Target, a bacterial PIN domain-containing protein (possibly one domain of it): MSYLLDTHVFLWALSNPDRIRSEIRALILNPLYPVFISAISAVEISIKQTLGKLQAPNNLEQEIEKRGFQTLALEYRHGARLRHLPNHHQDPFDRLLLAQALEESLTLITHDKKLTSYSAKVLLT

Starting binder, a nanobody numbered sequentially along its chain: QVQLVETGGGLVQAGGSLRLSCVASGGTFSTLPMGWFRQAPGKERDFVAGILAGNGNTYYQDSVKGRFTISRDNAKNTVYLQMNSLKPEDTAVYYCKAVNVNSRRPSLNYDVWGRGTLVTVSS

Modelled complex:
Amino acid sequence: MSYLLDTHVFLWALSNPDRIRSEIRALILNPLYPVFISAISAVEISIKQTLGKLQAPNNLEQEIEKRGFQTLALEYRHGARLRHLPNHHQDPFDRLLLAQALEESLTLITHDKKLTSYSAKVLLT
Amino acid sequence: QVQLVETGGGLVQAGGSLRLSCVASGGTFSTLPMGWFRQAPGKERDFVAGILAGNGNTYYQDSVKGRFTISRDNAKNTVYLQMNSLKPEDTAVYYCKAVNVNSRRPSLNYDVWGRGTLVTVSS
């Protein structure tokens, strides 16, 4: 089973791992469960950090490699999938992550309960 | 396309040691996360140990920490599980696993399993 972290869970894995439920931390640490970090999260972090709304470590790419996470590019098919998502909420970053999770058959790990209203597989932490 | 073959299982007395080997063929071994699972009679298949490609970081189930050591030799396309201080509860069929990761299209990811090798630890 392969996982996609939302942006906040990714940042928690780097800086505040105790905020992630212990059983989910075990999944993230196990190298036999592929964990993806989306390019959309890089965009979200860059925008929000510039606005003073988020803090993140400077060396995110090195932290991704160090933990054995994989980067996930944004492909045309991910954007195209957005047309078919229900309009349950408006956050474009969350909607793109959900589209990627659906298109790539990834389980999305998130703290946001609102994301469970979509057809994507979601694992709440 | 990747194929995995485990060897090294057998009968051993409690307190003894065994070394399991898993040889991979038919693919690029050095890019694959690999590991070991085990299935005791009447139980589900459980994680034992894993090793990243690249940096070689390891991860162990708590019950085997300090007794088992996973390692890899990319030149021989082989992952090892050194099992020391064996206990009867370690009796299981041990399976090697590799994960084929397609970072461009993760929907194409797949697991590869070996056939398993039986380890019996007698008291």
């Amino acid at each position: 089973m392969s996982y996609l972290l939302d942006t906040h869970v990714f940042l928690w894995a780097l800086s505040n791992p105790d905020r992630i439920r212990s059983e989910i931390r075990a999944l993230i640490l196990n190298p036999l469960y592929p964990v993806f970090i989306s390019a959309i999260s890089a965009v979200e972090i860059s925008i929000k950090q510039t606005l003073g709304k988020l803090q993140a470590p400077n060396n995110l790419e090195q932290e991704i490699e160090k933990r054995g996470f994989q980067t996930l590019a944004l492909e045309y098919r991910h954007g195209a999938r957005l047309r078919h998502l229900p309009n349950h909420h408006q956050d474009p970053f969350d909607r793109l992550l959900l589209a990627q999770a659906l298109e790539e058959s990834l389980t999305l790990i998130t703290h946001d309960k609102k994301l469970t209203s979509y057809s994507a597989k979601v694992l709440l932490t | 396309q990747v194929q995995l073959v485990e060897t090294g299982g057998g009968l051993v007395q409690a307190g003894g040691s065994l070394r399991l080997s898993c040889v991979a063929s038919g693919g690029t071994f050095s890019t694959l996360p690999m590991g070991w699972f085990r299935q005791a009679p009447g139980k589900e298949r459980d994680f034992v140990a894993g090793i990243l490609a690249g940096n070689g970081n390891t991860y162990y189930q708590d019950s085997v920490k300090g007794r088992f050591t996973i390692s890899r030799d990319n030149a021989k396309n082989t992952v090892y599980l050194q099992m020391n201080s064996l206990k009867p509860e370690d009796t299981a069929v041990y399976y090697c696993k590799a994960v084929n990761v397609n970072s461009r299209r993760p929907s194409l990811n797949y697991d590869v399993w070996g056939r398993g090798t039986l380890v019996t630890v007698s008291s």

The site on the target takes in a loop from Asn30 to Pro34, strand residues including Phe36, Gln70 and Leu72, the stretch from Glu65 to Phe69, and a charged patch around Glu75, Arg77 and Glu104. The binder's framework residues Phe37 and Phe47 rest on target Leu32, CDR2 lies by target Pro31 and Lys66, and CDR3 runs across the strands to the charged patch.

All structures and binding outcomes here are computational predictions, not measurements. Each mutant is built on and compared with the reference, the best design up to that point.

The first mutant combines Pro33Phe in CDR1 with Arg105Glu in CDR3 and is strongly disfavored by the calculation. In the reference, Pro33 only grazes target Pro31 and Leu32, while Arg105 lies against target Arg77 despite their like charges. Glutamate would seem a natural partner for that arginine, but the mutant has no reliable pose, so neither change can be judged separately.

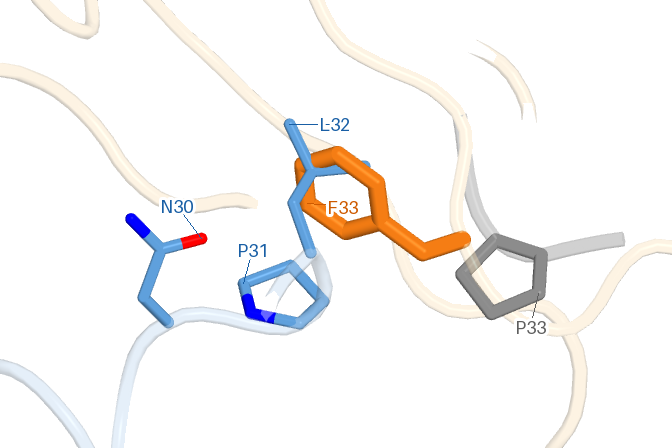
Pro33Phe overlaid on the reference pose near target Asn30, Pro31 and Leu32, with the old side chain gray, the new one orange and target residues blue. These views use one predicted model apiece and draw its polar contacts as dashes; the text goes by what most predictions agree on, which may be fewer bonds.

With Ile51Gly in CDR2 and Val101Leu, Pro106Lys and Asn109Gly in CDR3, the modelled interface deteriorates sharply. Pro106 normally sits among target Phe36, Leu72, Glu104 and Leu106, and Asn109 hydrogen-bonds to target Ser2. A lysine in that largely nonpolar patch could be costly, as could two flexible glycines, but there is no trustworthy pose to confirm either idea.

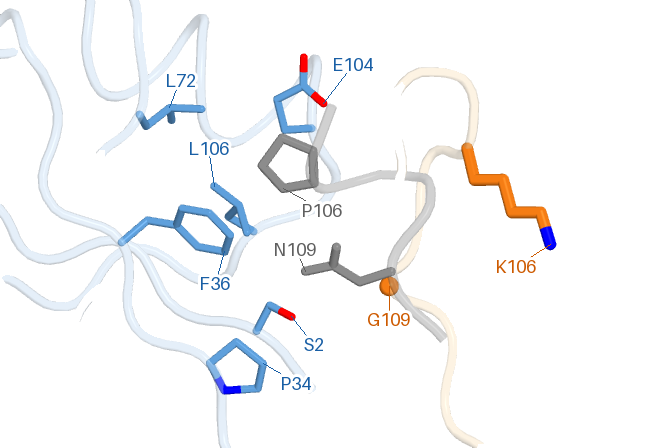
Pro106Lys and Asn109Gly overlaid on the reference pose near target Ser2, Phe36, Leu72 and Leu106.

The mutant carrying Tyr59Gln in CDR2 and Asn109Ala comes out behind in the prediction. Glutamine keeps the tyrosine's contacts with target Leu29 and Pro31 but loses Asn30. Alanine cannot make the side-chain hydrogen bond to target Ser2 and finds no lasting partner. Either loss may contribute.

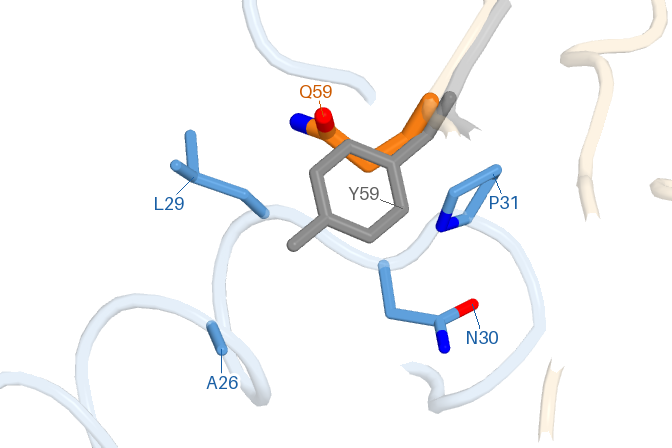
Tyr59Gln beside target Ala26, Leu29, Asn30 and Pro31.

Pairing Leu52Val in CDR2 with Ser107Asp in CDR3 is expected to reduce affinity. Valine meets target Pro31 and Gly68 just as leucine does. Ser107, however, hydrogen-bonds to target Glu104 through the backbone, and aspartate loses that bonding while placing one negative charge near another. This is the likelier cause, although packing also shifts elsewhere.

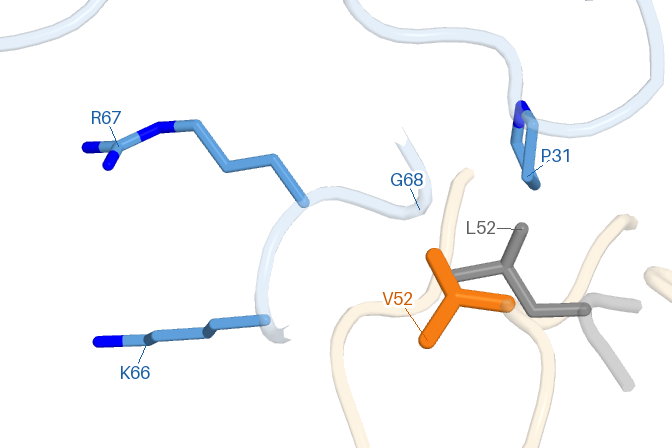
Leu52Val beside target Pro31, Lys66, Arg67 and Gly68.

Ile51Leu together with Asn109Val is disfavored by the calculation. Position 51 only brushes target Pro31 with either side chain. Valine at 109 gives up the bond to target Ser2 for glancing contacts, binder Ser107 loses its backbone bonds to target Glu104, and binder Val101 leaves target Pro34. Asn109 may therefore help hold CDR3 in place.

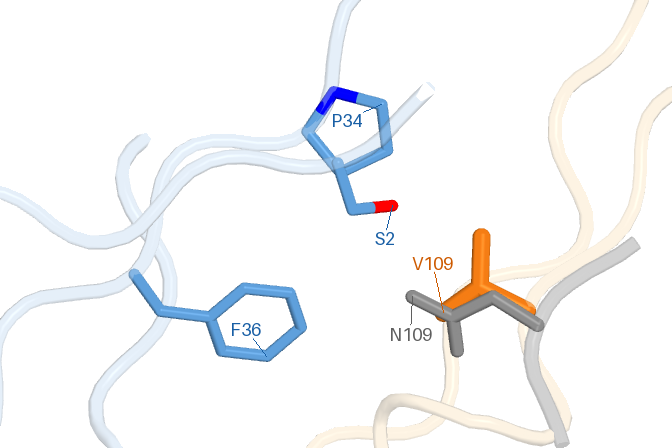
Asn109Val beside target Ser2, Pro34 and Phe36.

A mutant with Gly50Ala and Tyr59Phe in CDR2 and Lys97Ser and Ser103Thr in CDR3 falls far behind in the prediction. Of the original residues, only Tyr59 makes substantial contact, along target Leu29 to Pro31, and phenylalanine retains its ring. No dependable pose emerges, and the old contacts do not explain so large a drop.

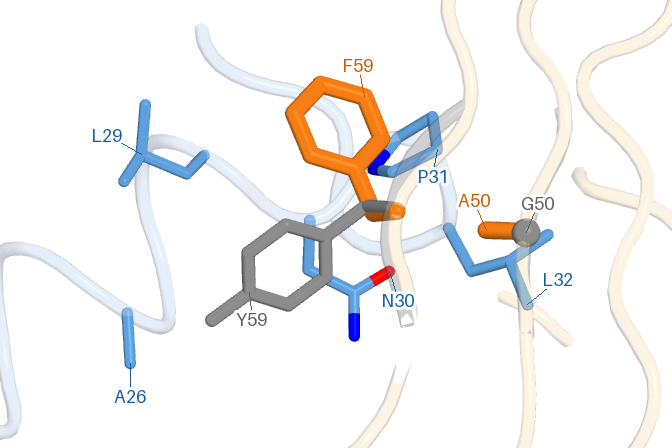
Tyr59Phe and Gly50Ala overlaid on the reference pose near target Leu29, Asn30, Pro31 and Leu32.

Gly50Asp plus Arg104Tyr in CDR3 is expected to reduce affinity greatly. Gly50 lies close to target Pro31 and Leu32, nonpolar neighbors for a carboxylate, and tyrosine cannot reproduce the salt bridge from Arg104 to target Glu75. Both are plausible costs, but the mutant cannot be placed on the target with confidence.

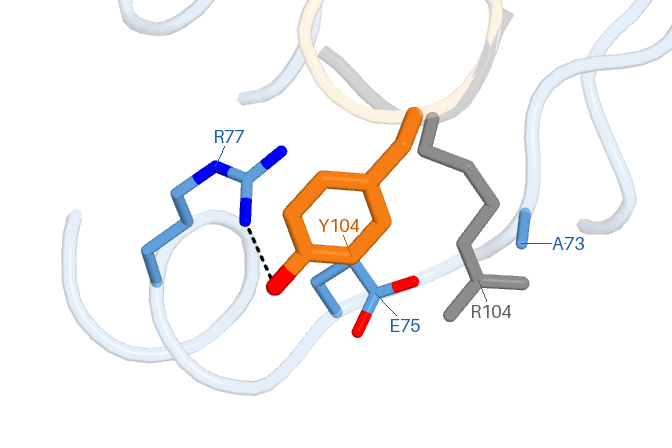
Arg104Tyr beside target Ala73, Glu75 and Arg77.

Combining Leu52Trp and Tyr59Asn leaves predicted binding about the same, and the reference stays. Tryptophan keeps target Pro31 and Gly68 and spreads onto Leu29 and Asn30, which the tyrosine used to cover. Asparagine instead hydrogen-bonds to the backbone of target Leu29. One large ring may be standing in for the other.

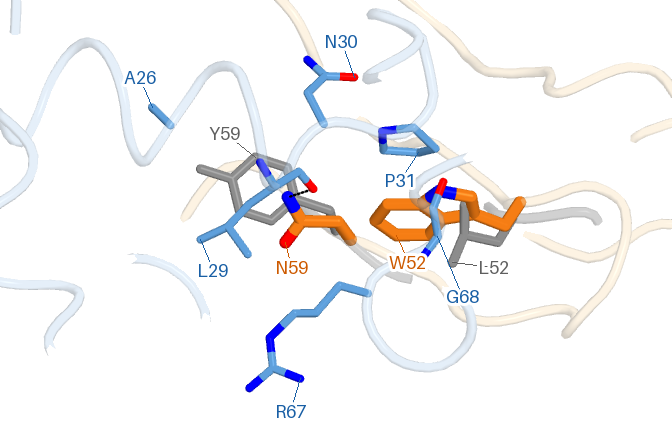
Leu52Trp and Tyr59Asn beside target Leu29, Asn30, Pro31 and Gly68.

The modelled interface deteriorates with Leu52Ile and Arg104Gly. Isoleucine preserves the contacts with target Pro31 and Gly68, though neighboring binder Asn55 loses its bond to the backbone of target Lys66. Glycine still bonds to target Arg77 through its own backbone, but the salt bridge to target Glu75 is gone, which may account for part of the decline.

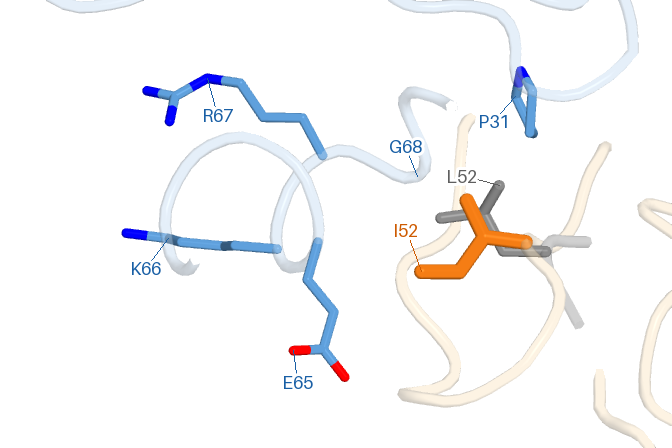
Leu52Ile beside target Pro31, Lys66 and Gly68.

Leu52Asn with Asn55Thr, both in CDR2, is favored by the calculation, and this mutant becomes the reference. Asparagine at 52 keeps target Pro31 but not Gly68. Threonine rests against target Lys66 in place of the earlier hydrogen bond, and binder Tyr59 loses target Pro31. These contacts offer no clear reason for the gain.

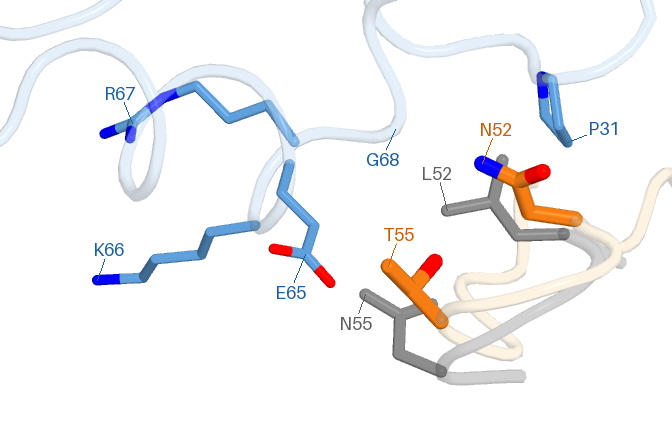
Leu52Asn and Asn55Thr beside target Pro31, Lys66 and Gly68.

Ile51Phe and Arg105Val together come out behind in the prediction. Phenylalanine remains at the fringe of target Pro31. Valine removes the like-charge pairing with target Arg77 but also most of the contact, and binder Asn57 loses its bond to the backbone of target Lys66. The long side chain of Arg105 may contribute more than its charge costs.

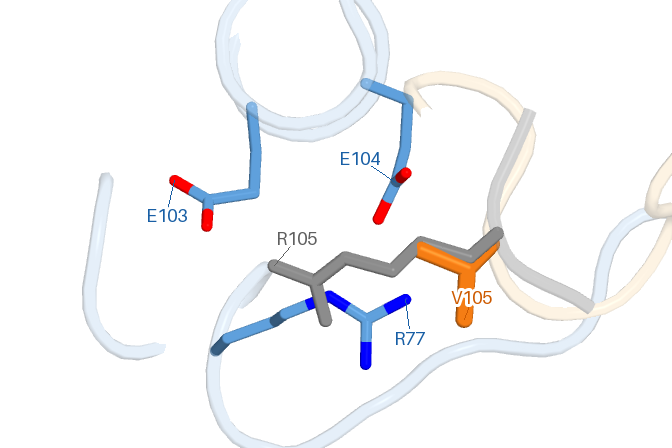
Arg105Val beside target Arg77, Glu103 and Glu104.

Introducing Gly54Arg in CDR2 and Val101Ile is expected to enhance affinity, and both changes are carried forward. Gly54 has no steady partner, whereas arginine reaches out to form a salt bridge with target Glu65 and a hydrogen bond to the backbone of target Phe69. Isoleucine covers target Pro34 and Gln70 as valine does, and binder Asn52 slips off target Pro31. The arginine is the more probable source of the gain, though it is not tested alone.

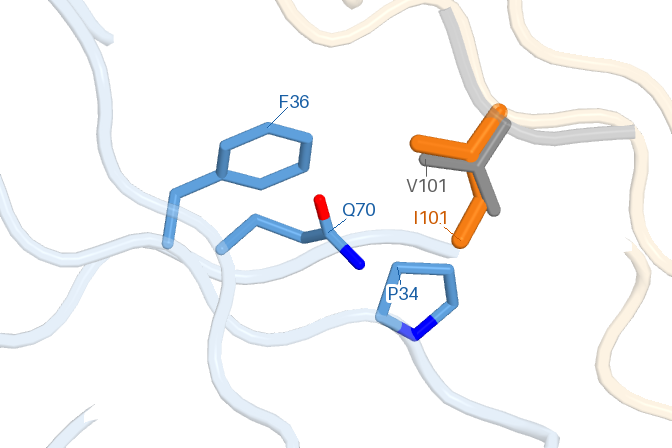
Val101Ile beside target Pro34, Phe36 and Gln70.

The calculation disfavors the mutant with Ile101Phe and Ser107Thr. The phenyl ring finds no partners beyond target Pro34 and Gln70. Threonine still touches target Glu104 but loses the backbone hydrogen bonds, and binder Asn109 lets go of target Ser2. Serine's small size may be what allows this part of CDR3 to sit close enough to bond.

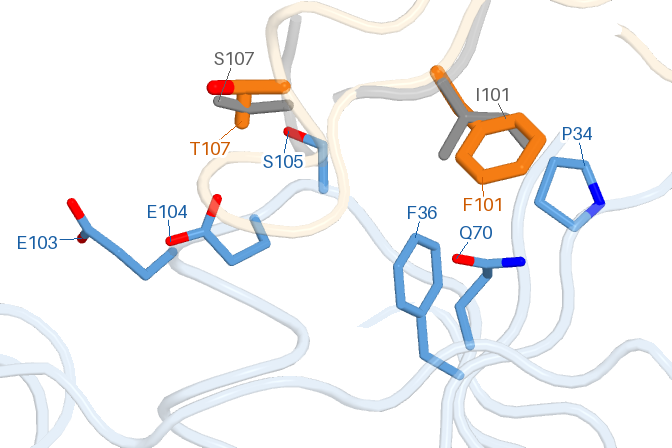
Ser107Thr and Ile101Phe beside target Pro34, Gln70 and Glu104.

With Gly35Asp in CDR1 and Asn52Ser, the modelled interface deteriorates severely. Both original residues touch the target only lightly, Gly35 at Leu32 and Asn52 at Pro31 and Gly68. Aspartate may force a charge into a tight, nonpolar space by target Leu32, but without a credible pose this remains a guess.

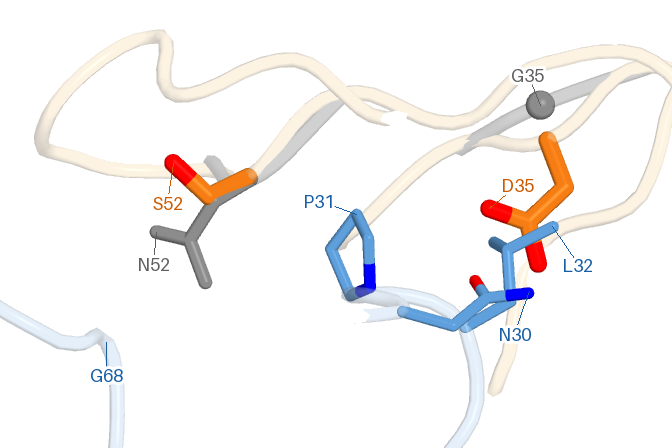
Asn52Ser and Gly35Asp overlaid on the reference pose near target Pro31, Leu32 and Gly68.

A mutant with Thr31Ser and Pro33Arg in CDR1, Ala53Val in CDR2 and the reversion Ile101Val comes out ahead in the prediction and becomes the reference. Positions 31 and 53 have no lasting target contact before or after, and 101 keeps its partners. Where proline only skims the surface, Arg33 lies along target Pro31, Leu32 and Pro34 and hydrogen-bonds to the backbones of Pro31 and Gly68. Binder Asn52 and Thr55 also engage target Gly68. Arginine's long stem and polar tip seem to suit this mix of nonpolar side chains and exposed backbone, although the other changes may share the credit.

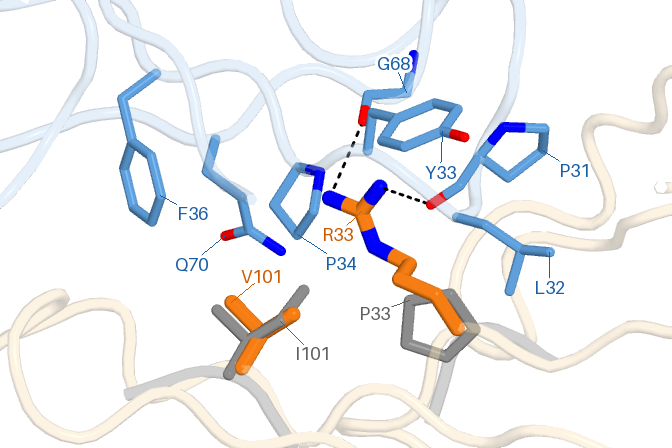
Pro33Arg and Ile101Val beside target Pro31, Leu32, Pro34, Gly68 and Gln70.

Arg33Trp with Tyr59Thr is expected to reduce affinity by a wide margin. Tryptophan contacts target Pro31, Tyr33, Pro34 and Gly68 but makes none of the arginine's hydrogen bonds. Threonine trades the tyrosine's cover of target Ala26, Leu29 and Asn30 for a bond to the Leu29 backbone and contact with Pro31. The result suggests that bulk at 33 cannot replace hydrogen bonding, though losing the tyrosine may also matter.

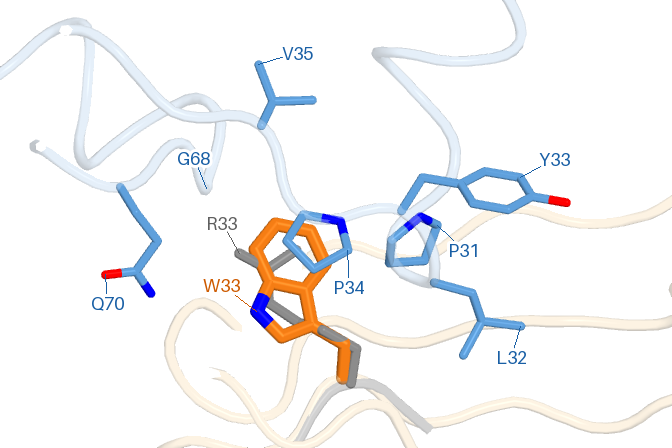
Arg33Trp beside target Pro31, Tyr33, Pro34 and Gly68.

Lys97Arg combined with Pro106Leu is disfavored by the calculation. Position 97 stays marginal to target Leu32, and leucine meets the same target residues as proline. The losses are elsewhere: binder Arg33 leaves target Pro34, and binder Asn52 and Arg54 lose their bonds to the target backbone. Proline's rigidity may help set the overall pose.

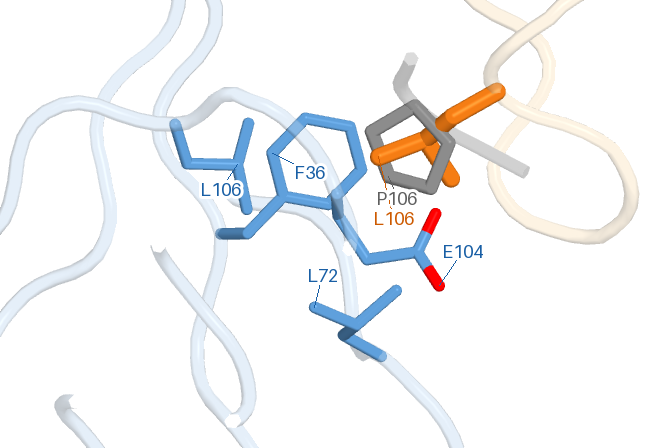
Pro106Leu beside target Phe36, Leu72, Glu104 and Leu106.

Gly50Ser with Val101Ala comes out level in the prediction, so neither change is kept. Serine adds a hydrogen bond to target Asn30 and firmer contact with Leu32, while alanine keeps target Pro34 but no longer reaches Gln70. Binder Arg33 loses target Leu32, and binder Asn52 and Arg54 lose their bonds to the target backbone. Gains and losses appear to cancel.

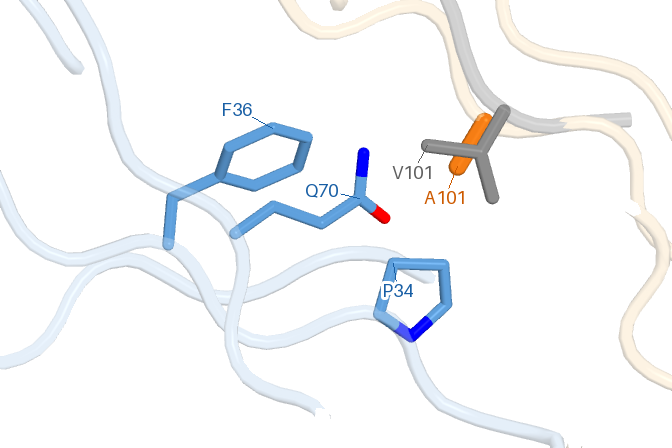
Val101Ala beside target Pro34, Phe36 and Gln70.

The best design overall carries Thr31Ser, Pro33Arg, Leu52Asn, Ala53Val, Gly54Arg and Asn55Thr. It is predicted to bind far better than the starting nanobody, with a confidently modelled interface.

Final binder: QVQLVETGGGLVQAGGSLRLSCVASGGTFSSLRMGWFRQAPGKERDFVAGINVRTGNTYYQDSVKGRFTISRDNAKNTVYLQMNSLKPEDTAVYYCKAVNVNSRRPSLNYDVWGRGTLVTVSS

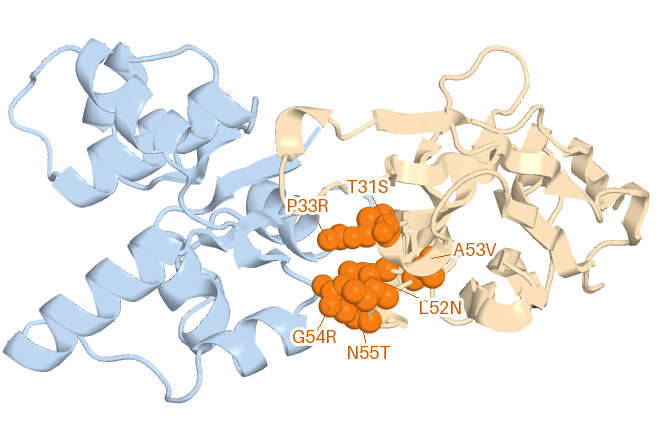
The whole final complex, with the target pale blue, the binder pale orange and side chains that differ from the start as orange spheres.

Against this target, the predictions favor nonpolar cover of the loop around Leu32 and Pro34, supplied by binder Phe37, Phe47, Val99 and a modest aliphatic side chain at 101, with Tyr59 along target Ala26, Leu29 and Asn30. Beside that core they favor long or polar side chains that can bond to the target's backbone: Arg33 to Pro31 and Gly68, Asn52 to Gly68, Asn57 to Lys66, and Arg54 to Phe69, with a salt bridge to Glu65 as well.

In CDR3, the calculation favors keeping Pro106 against target Phe36, Leu72 and Leu106, a small Ser107 bonded to target Glu104, and Asn109 bonded to target Ser2. Arginine is also preferred at binder positions 104 and 105, although the salt bridge to target Glu75 is not evident in the final model. The features to avoid, each seen only alongside other changes, are an aromatic ring at binder position 33, aspartate at 35, 50 or 107, and a residue at 109 that cannot hydrogen-bond through its side chain.